The target is the archaeal tRNA(fMet)-specific endonuclease VapC: MGKGSERMEKPKIIDTSALYPLVKKMGRQITDIAKELTILDLTWYELGNVLVKAAIREEIKKLGEVAQVWREILSAMKTEKVREIEEVAQLAKKDRLTYYDAAYIYKASKMNLKLITEDQELKNRYPELCISINEL

The starting nanobody, numbered sequentially along its chain: EVQLVESGGGLVQPGGSLRLSCAASGRGFSYFRIGWFRQAPGQEREFVALINWITGDTDYSDSAKGRFTISRDNAKNTVYLQMNSLKPEDTGVYFCAAISPGSNEPDYWGQGTQVTVSS

A model of the two together, with the target as the first chain:
Amino acid sequence: MGKGSERMEKPKIIDTSALYPLVKKMGRQITDIAKELTILDLTWYELGNVLVKAAIREEIKKLGEVAQVWREILSAMKTEKVREIEEVAQLAKKDRLTYYDAAYIYKASKMNLKLITEDQELKNRYPELCISINEL
Amino acid sequence: EVQLVESGGGLVQPGGSLRLSCAASGRGFSYFRIGWFRQAPGQEREFVALINWITGDTDYSDSAKGRFTISRDNAKNTVYLQMNSLKPEDTGVYFCAAISPGSNEPDYWGQGTQVTVSS
Repeated sequence: MGKGSERMEKPKIIDTSALYPLVKKMGRQITDIAKELTILDLTWYELGNVLVKAAIREEIKKLGEVAQVWREILSAMKTEKVREIEEVAQLAKKDRLTYYDAAYIYKASKMNLKLITEDQELKNRYPELCISINEL
Repeated sequence: EVQLVESGGGLVQPGGSLRLSCAASGRGFSYFRIGWFRQAPGQEREFVALINWITGDTDYSDSAKGRFTISRDNAKNTVYLQMNSLKPEDTGVYFCAAISPGSNEPDYWGQGTQVTVSS
């Protein structure tokens, strides 16, 4: 039996577009669901870039401390690698995705998990595979 | 909504072959897992084969392995079940089914097509 608003019923994969605002919304309560969240190795780099951009815009004053907290949060989640280059590239070409977006879609389908994303193009293209934060 | 229409059933002798077709339509069918289930008289519906439309991955029941092949044709929006070396115990109604992302249970079912394997 889960906690939070409700324990996440099933494991899900999440991309950076949803992860950053979700953690900002939930604060420390993210630890209640972190074990049910899967991210990609790619997500670590994308999140790092988000933090750097926010610091440059002066939205973050103590970048090192904030980054350390985020490292702990990401470490509590399951990280998956996507090495199926041929399959992902073919999906990206077929559906006219960036390779990076295709990696999330492919892995979500491969693991039979829904993808939590705030990317409107992905949600429009894969409406039953993709869900938004509001649907959690 | 996903709509599924099966065809290709019929009467065949033991050792024979049949190819079932499932034409899929509706928004979103192309990211479902699509599969075949069968039901013999007096029995529960049982899993036969499954294909992931996005990845191409397949899965088979023990009774289907080595004899049946599931495949897809994106151009025709169709999933096929090639059934070889048919046995009387393969007799039943074969249903096409679609499983939504994140689920392990079918959400949509076709009407079924009869397969009879008999001398």

All structures and outcomes here were computed, not measured by experiment.

## Mutant 1: T55L+P101K

T55L+P101K was predicted to be highly detrimental to binding. In the starting design, CDR2's Thr55 lay against the target's Tyr106, Ser109 and Lys110, and CDR3's Pro101 against its Glu128 and Leu129. The mutant could not be placed reliably, so neither mutation could be singled out, and the starting design remained the parent.

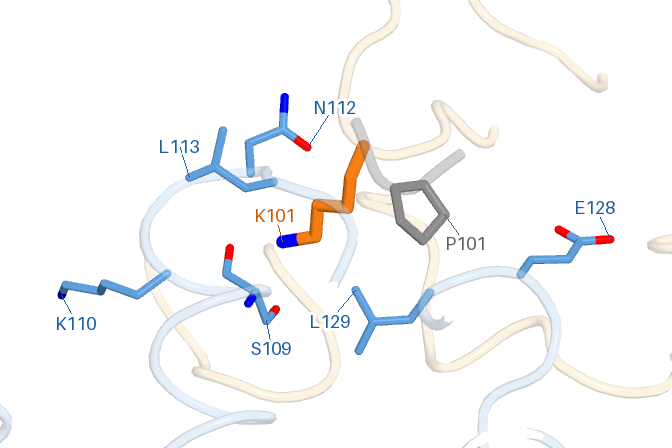
P101K overlaid on the parent's pose near target Glu128 and Leu129, with the old side chain gray, the new one orange and target residues blue. Here and below, any dashes link polar atoms that lie close in one sampled model; the description keeps to bonds found in a majority of the models.

## Mutant 2: Y31N+G102E

With Y31N+G102E, predicted affinity worsened sharply. CDR1's Tyr31 had rested on the target's Tyr126 and Glu128 and hydrogen-bonded to the Glu128 backbone. CDR3's Gly102 had bonded through its own backbone to the target's Lys10 and Asn112. No dependable pose emerged to show which change mattered.

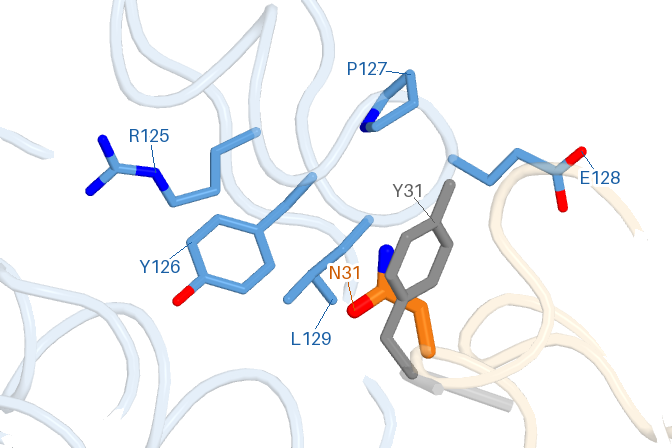
Y31N overlaid on the parent's pose, near target Tyr126 and Glu128.

## Mutant 3: G102Y

G102Y sent predicted affinity far down. This time the glycine was replaced on its own, and again the binding pose was uncertain. Glycine allows backbone angles and close approaches that other residues resist, which may have been how this loop reached the target's Lys10 and Asn112.

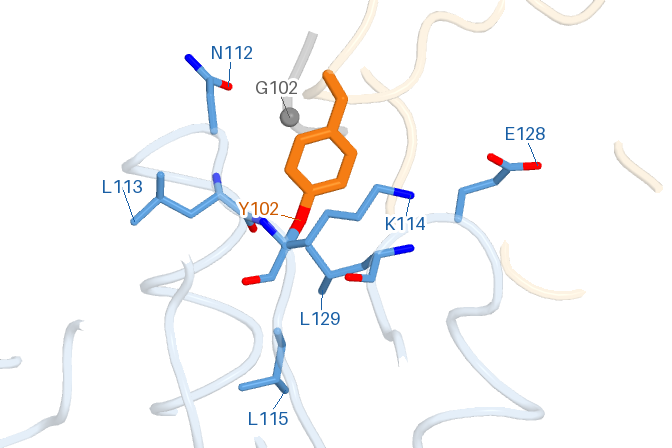
G102Y near target Asn112, Leu113 and Lys114.

## Mutant 4: R33Y

R33Y was predicted to bind worse than the parent. CDR1's Arg33 had leaned on the target's Asn112, while the tyrosine mutant had no trustworthy pose. A rigid ring may have suited this polar spot less than a long, flexible side chain.

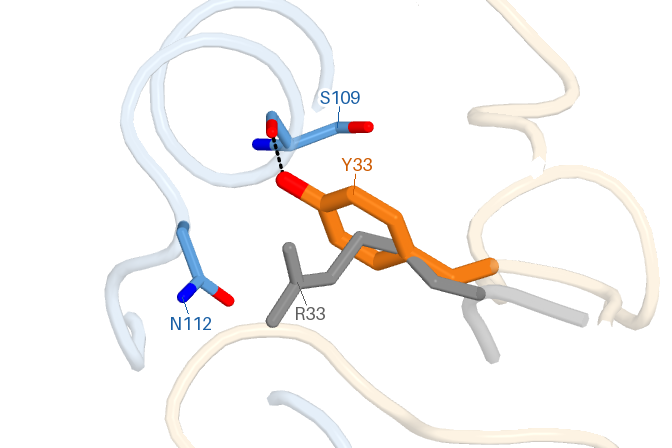
R33Y near target Ser109 and Asn112.

## Mutant 5: G28S+S103N+N104S

G28S+S103N+N104S brought a gain in predicted affinity. In CDR1, Ser28 met the target's Pro127, where glycine had made no lasting contact. In CDR3, Asn103 kept the backbone hydrogen bond to the target's Asn112, while Ser104 gave up the bond its predecessor had made to that residue. That bond was evidently dispensable here, though no single mutation could take the credit. This mutant became the parent.

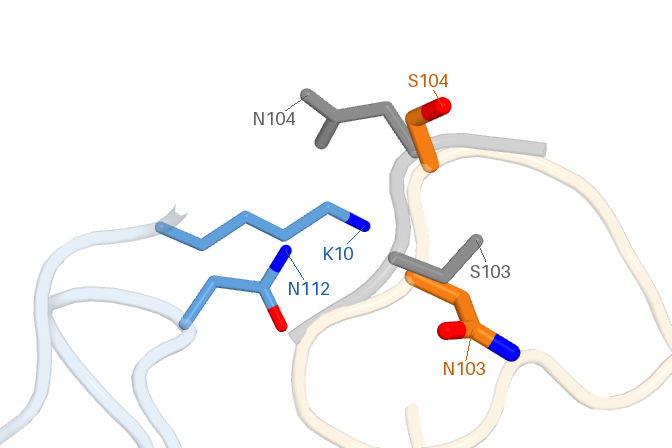
S103N and N104S near target Lys10 and Asn112.

## Mutant 6: F32W+R33K

F32W+R33K was strongly detrimental to modelled binding. Phe32 in CDR1 had sat against the target's Glu128, but tryptophan instead contacted its Asn112 and bonded to the backbone of its Ser109. Lys33 lost arginine's faint touch on Asn112, and the binder's Ile54 traded target Tyr106 for Ile105. The larger ring may have shifted the fit, but its effect could not be separated from the lysine's.

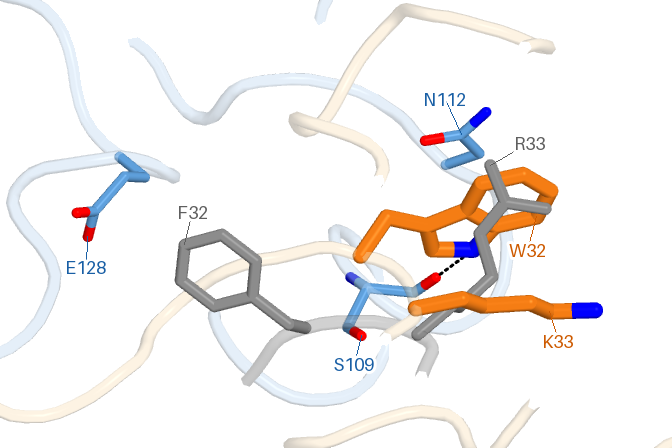
F32W and R33K near target Ser109, Asn112 and Glu128.

## Mutant 7: Y31W+F32N+P101W

Predicted affinity fell steeply with Y31W+F32N+P101W. All three original residues had touched the target's Glu128, with Tyr31 spanning the whole stretch from Tyr126 to Leu129. Two bulky tryptophans and a lost phenyl ring may have been too much remodelling for one patch, though the pose was too uncertain to tell.

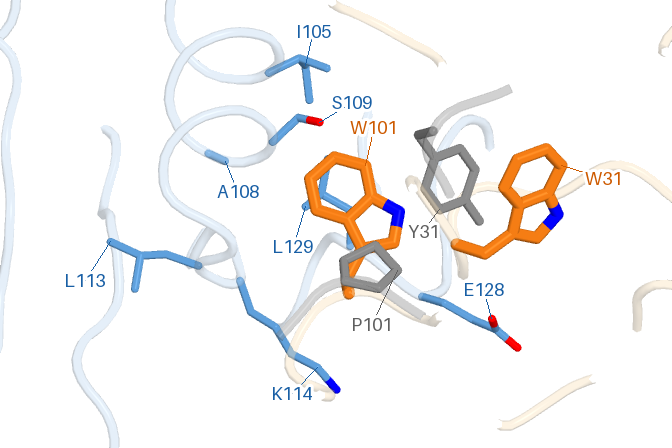
P101W and Y31W overlaid on the parent's pose, near target Leu113, Glu128 and Leu129.

## Mutant 8: D107S

D107S moved predicted affinity up. Neither aspartate nor serine at this CDR3 position held a steady contact with the target, so the effect appeared indirect. The binder's Arg33 gained a hydrogen bond to target Asn112. Its Ser100 and Pro101 backbone gained bonds to target Lys114, while Pro101 left Glu128. Removing a negative charge may have eased the approach to the acidic Glu128 or let the loop settle differently. D107S was carried forward.

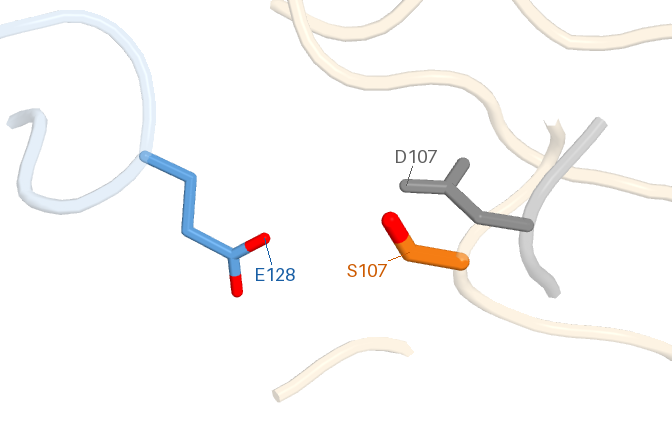
D107S with target Glu128.

## Mutant 9: I54N+G102S

I54N+G102S was judged a far weaker binder in the prediction. CDR2's Ile54 had nestled against the target's Leu91, Tyr106 and Ser109, a largely hydrophobic surface that would seem a poor home for asparagine. Gly102 was also replaced, however, and without a reliable pose the two effects stayed entangled.

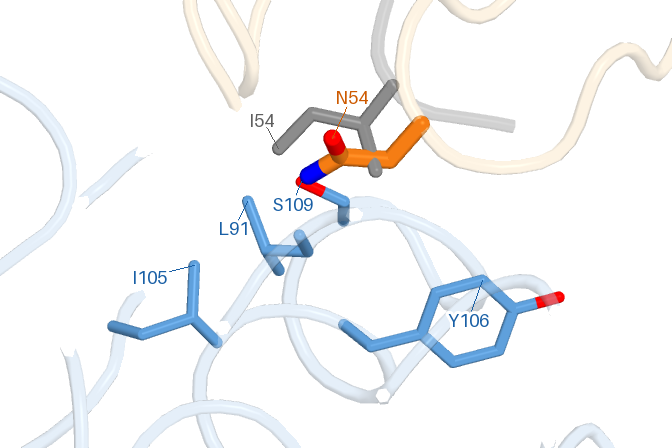
I54N near target Leu91, Tyr106 and Ser109.

## Mutant 10: Y31F+R33Q+S100N

Much of the predicted affinity was lost with Y31F+R33Q+S100N. The binder's Tyr31, Arg33 and Ser100 had hydrogen-bonded to the target's Glu128 backbone, Asn112 and Lys114, respectively. Modest as each swap looked, together they altered three bonding side chains, and the model could not settle on a placement.

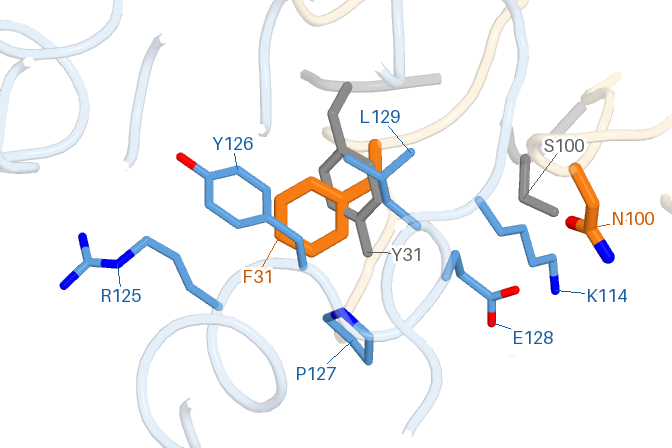
Y31F and S100N near target Lys114, Tyr126 and Glu128.

## Mutant 11: G102N

G102N was very detrimental to predicted binding. Asparagine kept glycine's backbone bonds to the target's Lys10 and Asn112, added bonds to the Asn112 backbone and pressed against Lys10 and Lys114. Elsewhere, a few contacts formed, but the binder's Arg33 lost its bond to Asn112, and Ser100 and Pro101 lost theirs to Lys114. As with tyrosine, making room for a side chain here may have cost the surrounding fit more than it offered.

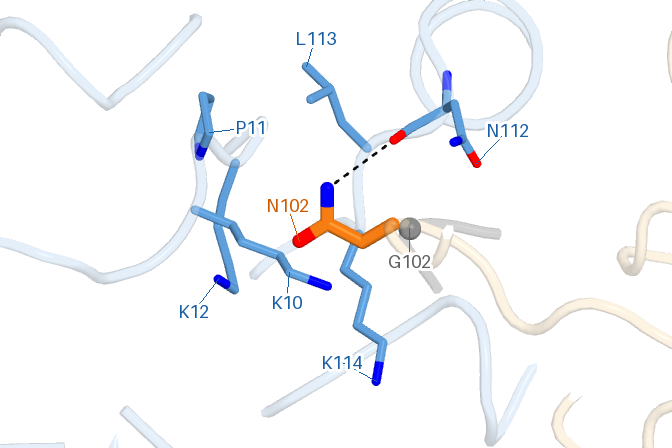
G102N near target Lys10, Asn112 and Lys114.

## Mutant 12: I54E+T55S+S104Y

With I54E+T55S+S104Y, computed affinity worsened greatly. Glu54 lost isoleucine's contact with the target's Leu91, and Ser55 lost threonine's with its Tyr106. Tyr104 only grazed target Asn112, much as serine had grazed Lys10. CDR3 picked up bonds to Glu128 and Asn112 but dropped one to Lys114, and the binder's Asn52 lost a bond to Ser109. Thinner nonpolar contact between CDR2 and the target's helices was a plausible cause.

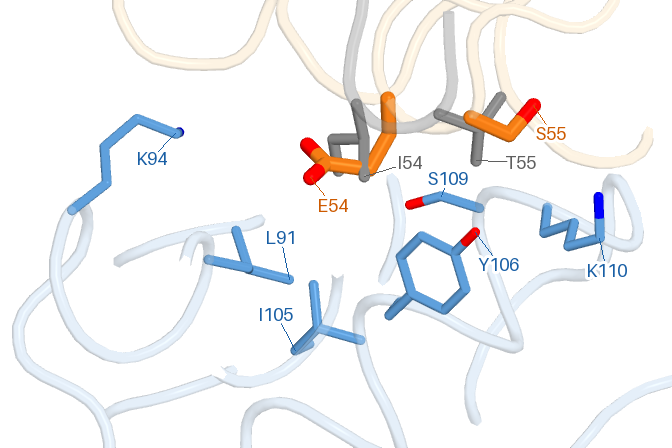
I54E and T55S near target Leu91, Tyr106, Ser109 and Lys110.

## Mutant 13: N52R+I54V+Y108F

N52R+I54V+Y108F drove predicted affinity far down. The binder's Asn52 had bonded to both the backbone and side chain of target Ser109, an arrangement a long arginine would struggle to copy. Valine shortened the hydrophobic side chain at 54, and phenylalanine removed the hydroxyl with which CDR3's Tyr108 could bond to target Glu128. With no credible pose, any of these could have contributed.

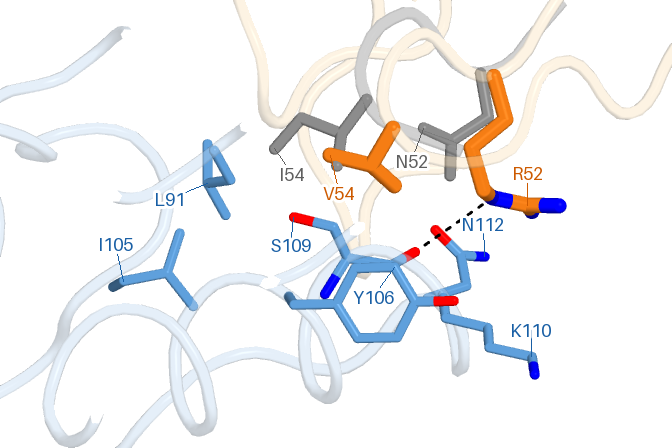
I54V and N52R near target Leu91, Tyr106 and Ser109.

## Mutant 14: Y31S

Y31S was expected to bind worse than the parent. Serine only brushed the target's Glu128 and Leu129, losing tyrosine's contact with Tyr126 and its bond to the Glu128 backbone. CDR3 also lost bonds to target Lys114 and Glu128. This lone change suggested that tyrosine's shape and reach both helped, since serine also has a hydroxyl but holds it much closer in.

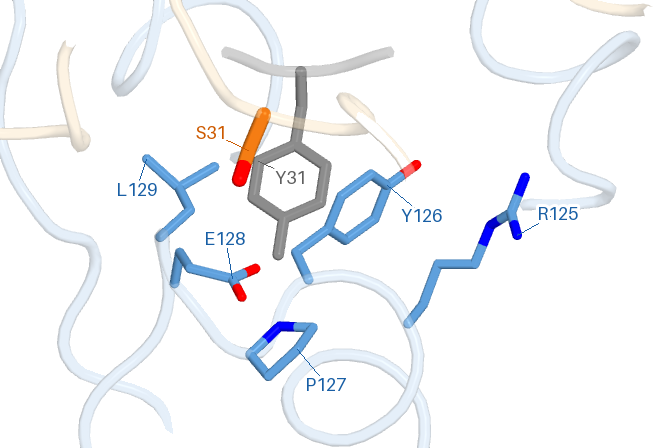
Y31S near target Tyr126, Glu128 and Leu129.

## Mutant 15: Y31W+S100G

Y31W+S100G caused a large loss of predicted affinity. Trp31 covered the target's Tyr126, Pro127 and Glu128, but lacked tyrosine's Leu129 contact and its bond to the Glu128 backbone. Gly100 gave up serine's bond to target Lys114, and the binder's Tyr108 came away from Glu128. An aromatic ring at 31 did not preserve the network, though the glycine may have shared the blame.

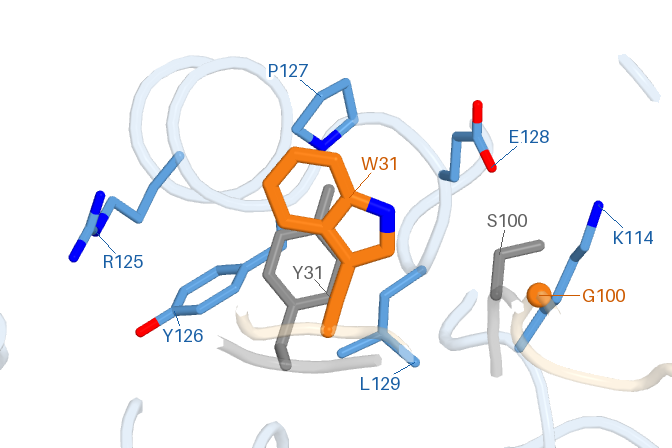
Y31W and S100G near target Lys114, Tyr126 and Glu128.

## Mutant 16: F32H+E105R

F32H+E105R was beneficial to predicted binding. His32 kept phenylalanine's contact with the target's Glu128 and added a hydrogen bond to it, as a polar ring can. The binder's Ser28 and Ser100 also bonded to Glu128, while the bonds from Ser100 and Pro101 to Lys114 disappeared. Position 105 in CDR3 made no steady contact before or after, but its charge reversal may have favored the acidic Glu128. Neither mutation was tested alone, and both entered the parent.

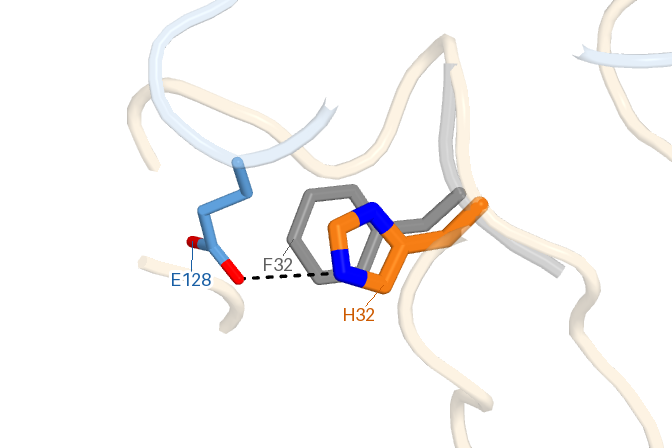
F32H with target Glu128.

## Mutant 17: D57W+Y108K

Predicted affinity worsened severely with D57W+Y108K. CDR2's Asp57 had formed a salt bridge with the target's Lys110, which tryptophan cannot make. Tyr108 had both touched and bonded to target Glu128. Lysine might in principle pair with that glutamate, but no convincing pose was found, and the cost could not be divided between the mutations.

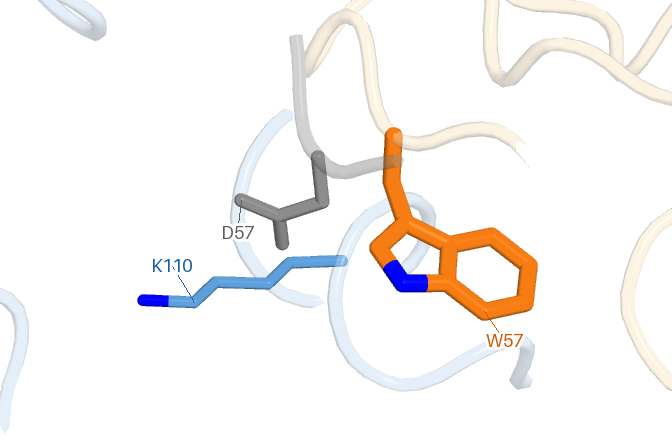
D57W with target Lys110.

## The final design

The best design was mutant 16, carrying G28S+F32H+S103N+N104S+D107S+E105R. It was predicted to bind far better than the starting nanobody, with a confidently modelled interface.

Its sequence: EVQLVESGGGLVQPGGSLRLSCAASGRSFSYHRIGWFRQAPGQEREFVALINWITGDTDYSDSAKGRFTISRDNAKNTVYLQMNSLKPEDTGVYFCAAISPGNSRPSYWGQGTQVTVSS

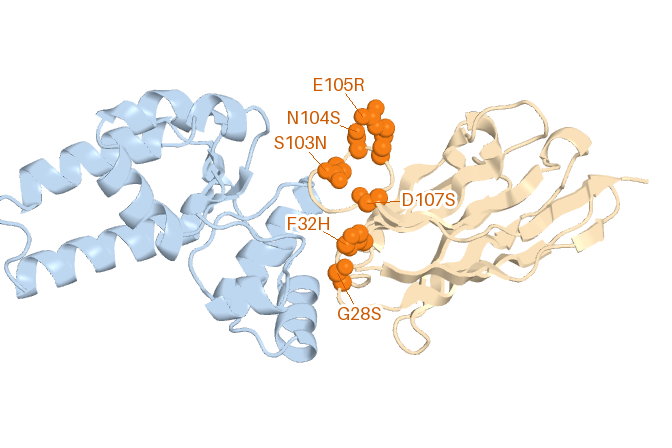
The final complex, with the target pale blue, the binder pale orange and side chains that differ from the start as orange spheres.

## What this target wants

The predictions favored surrounding the target's Glu128 with hydrogen-bonding partners, here the binder's Ser28, His32, Ser100 and Tyr108 and the backbone of Glu1. They also favored tyrosine at binder position 31, reaching target Tyr126 and Leu129 and bonding to the Glu128 backbone, with Pro101 alongside.

At the target's Asn112, they favored backbone bonds from binder positions 102 and 103, with glycine at 102 and arginine at 33. Against the target's helices, the best design kept a short polar Asn52 for Ser109, a hydrophobic Ile54 and a Thr55 for Tyr106, and an acidic Asp57 for Lys110. These CDR2 residues were only changed in combinations, so their individual importance was less certain.

The clearest things to avoid were a side chain at 102, serine at 31 and tyrosine at 33, and every mutant that introduced tryptophan also fared poorly. Two of the three predicted gains included removing an acidic CDR3 residue that made no steady target contact, so positions just outside the interface deserved attention too.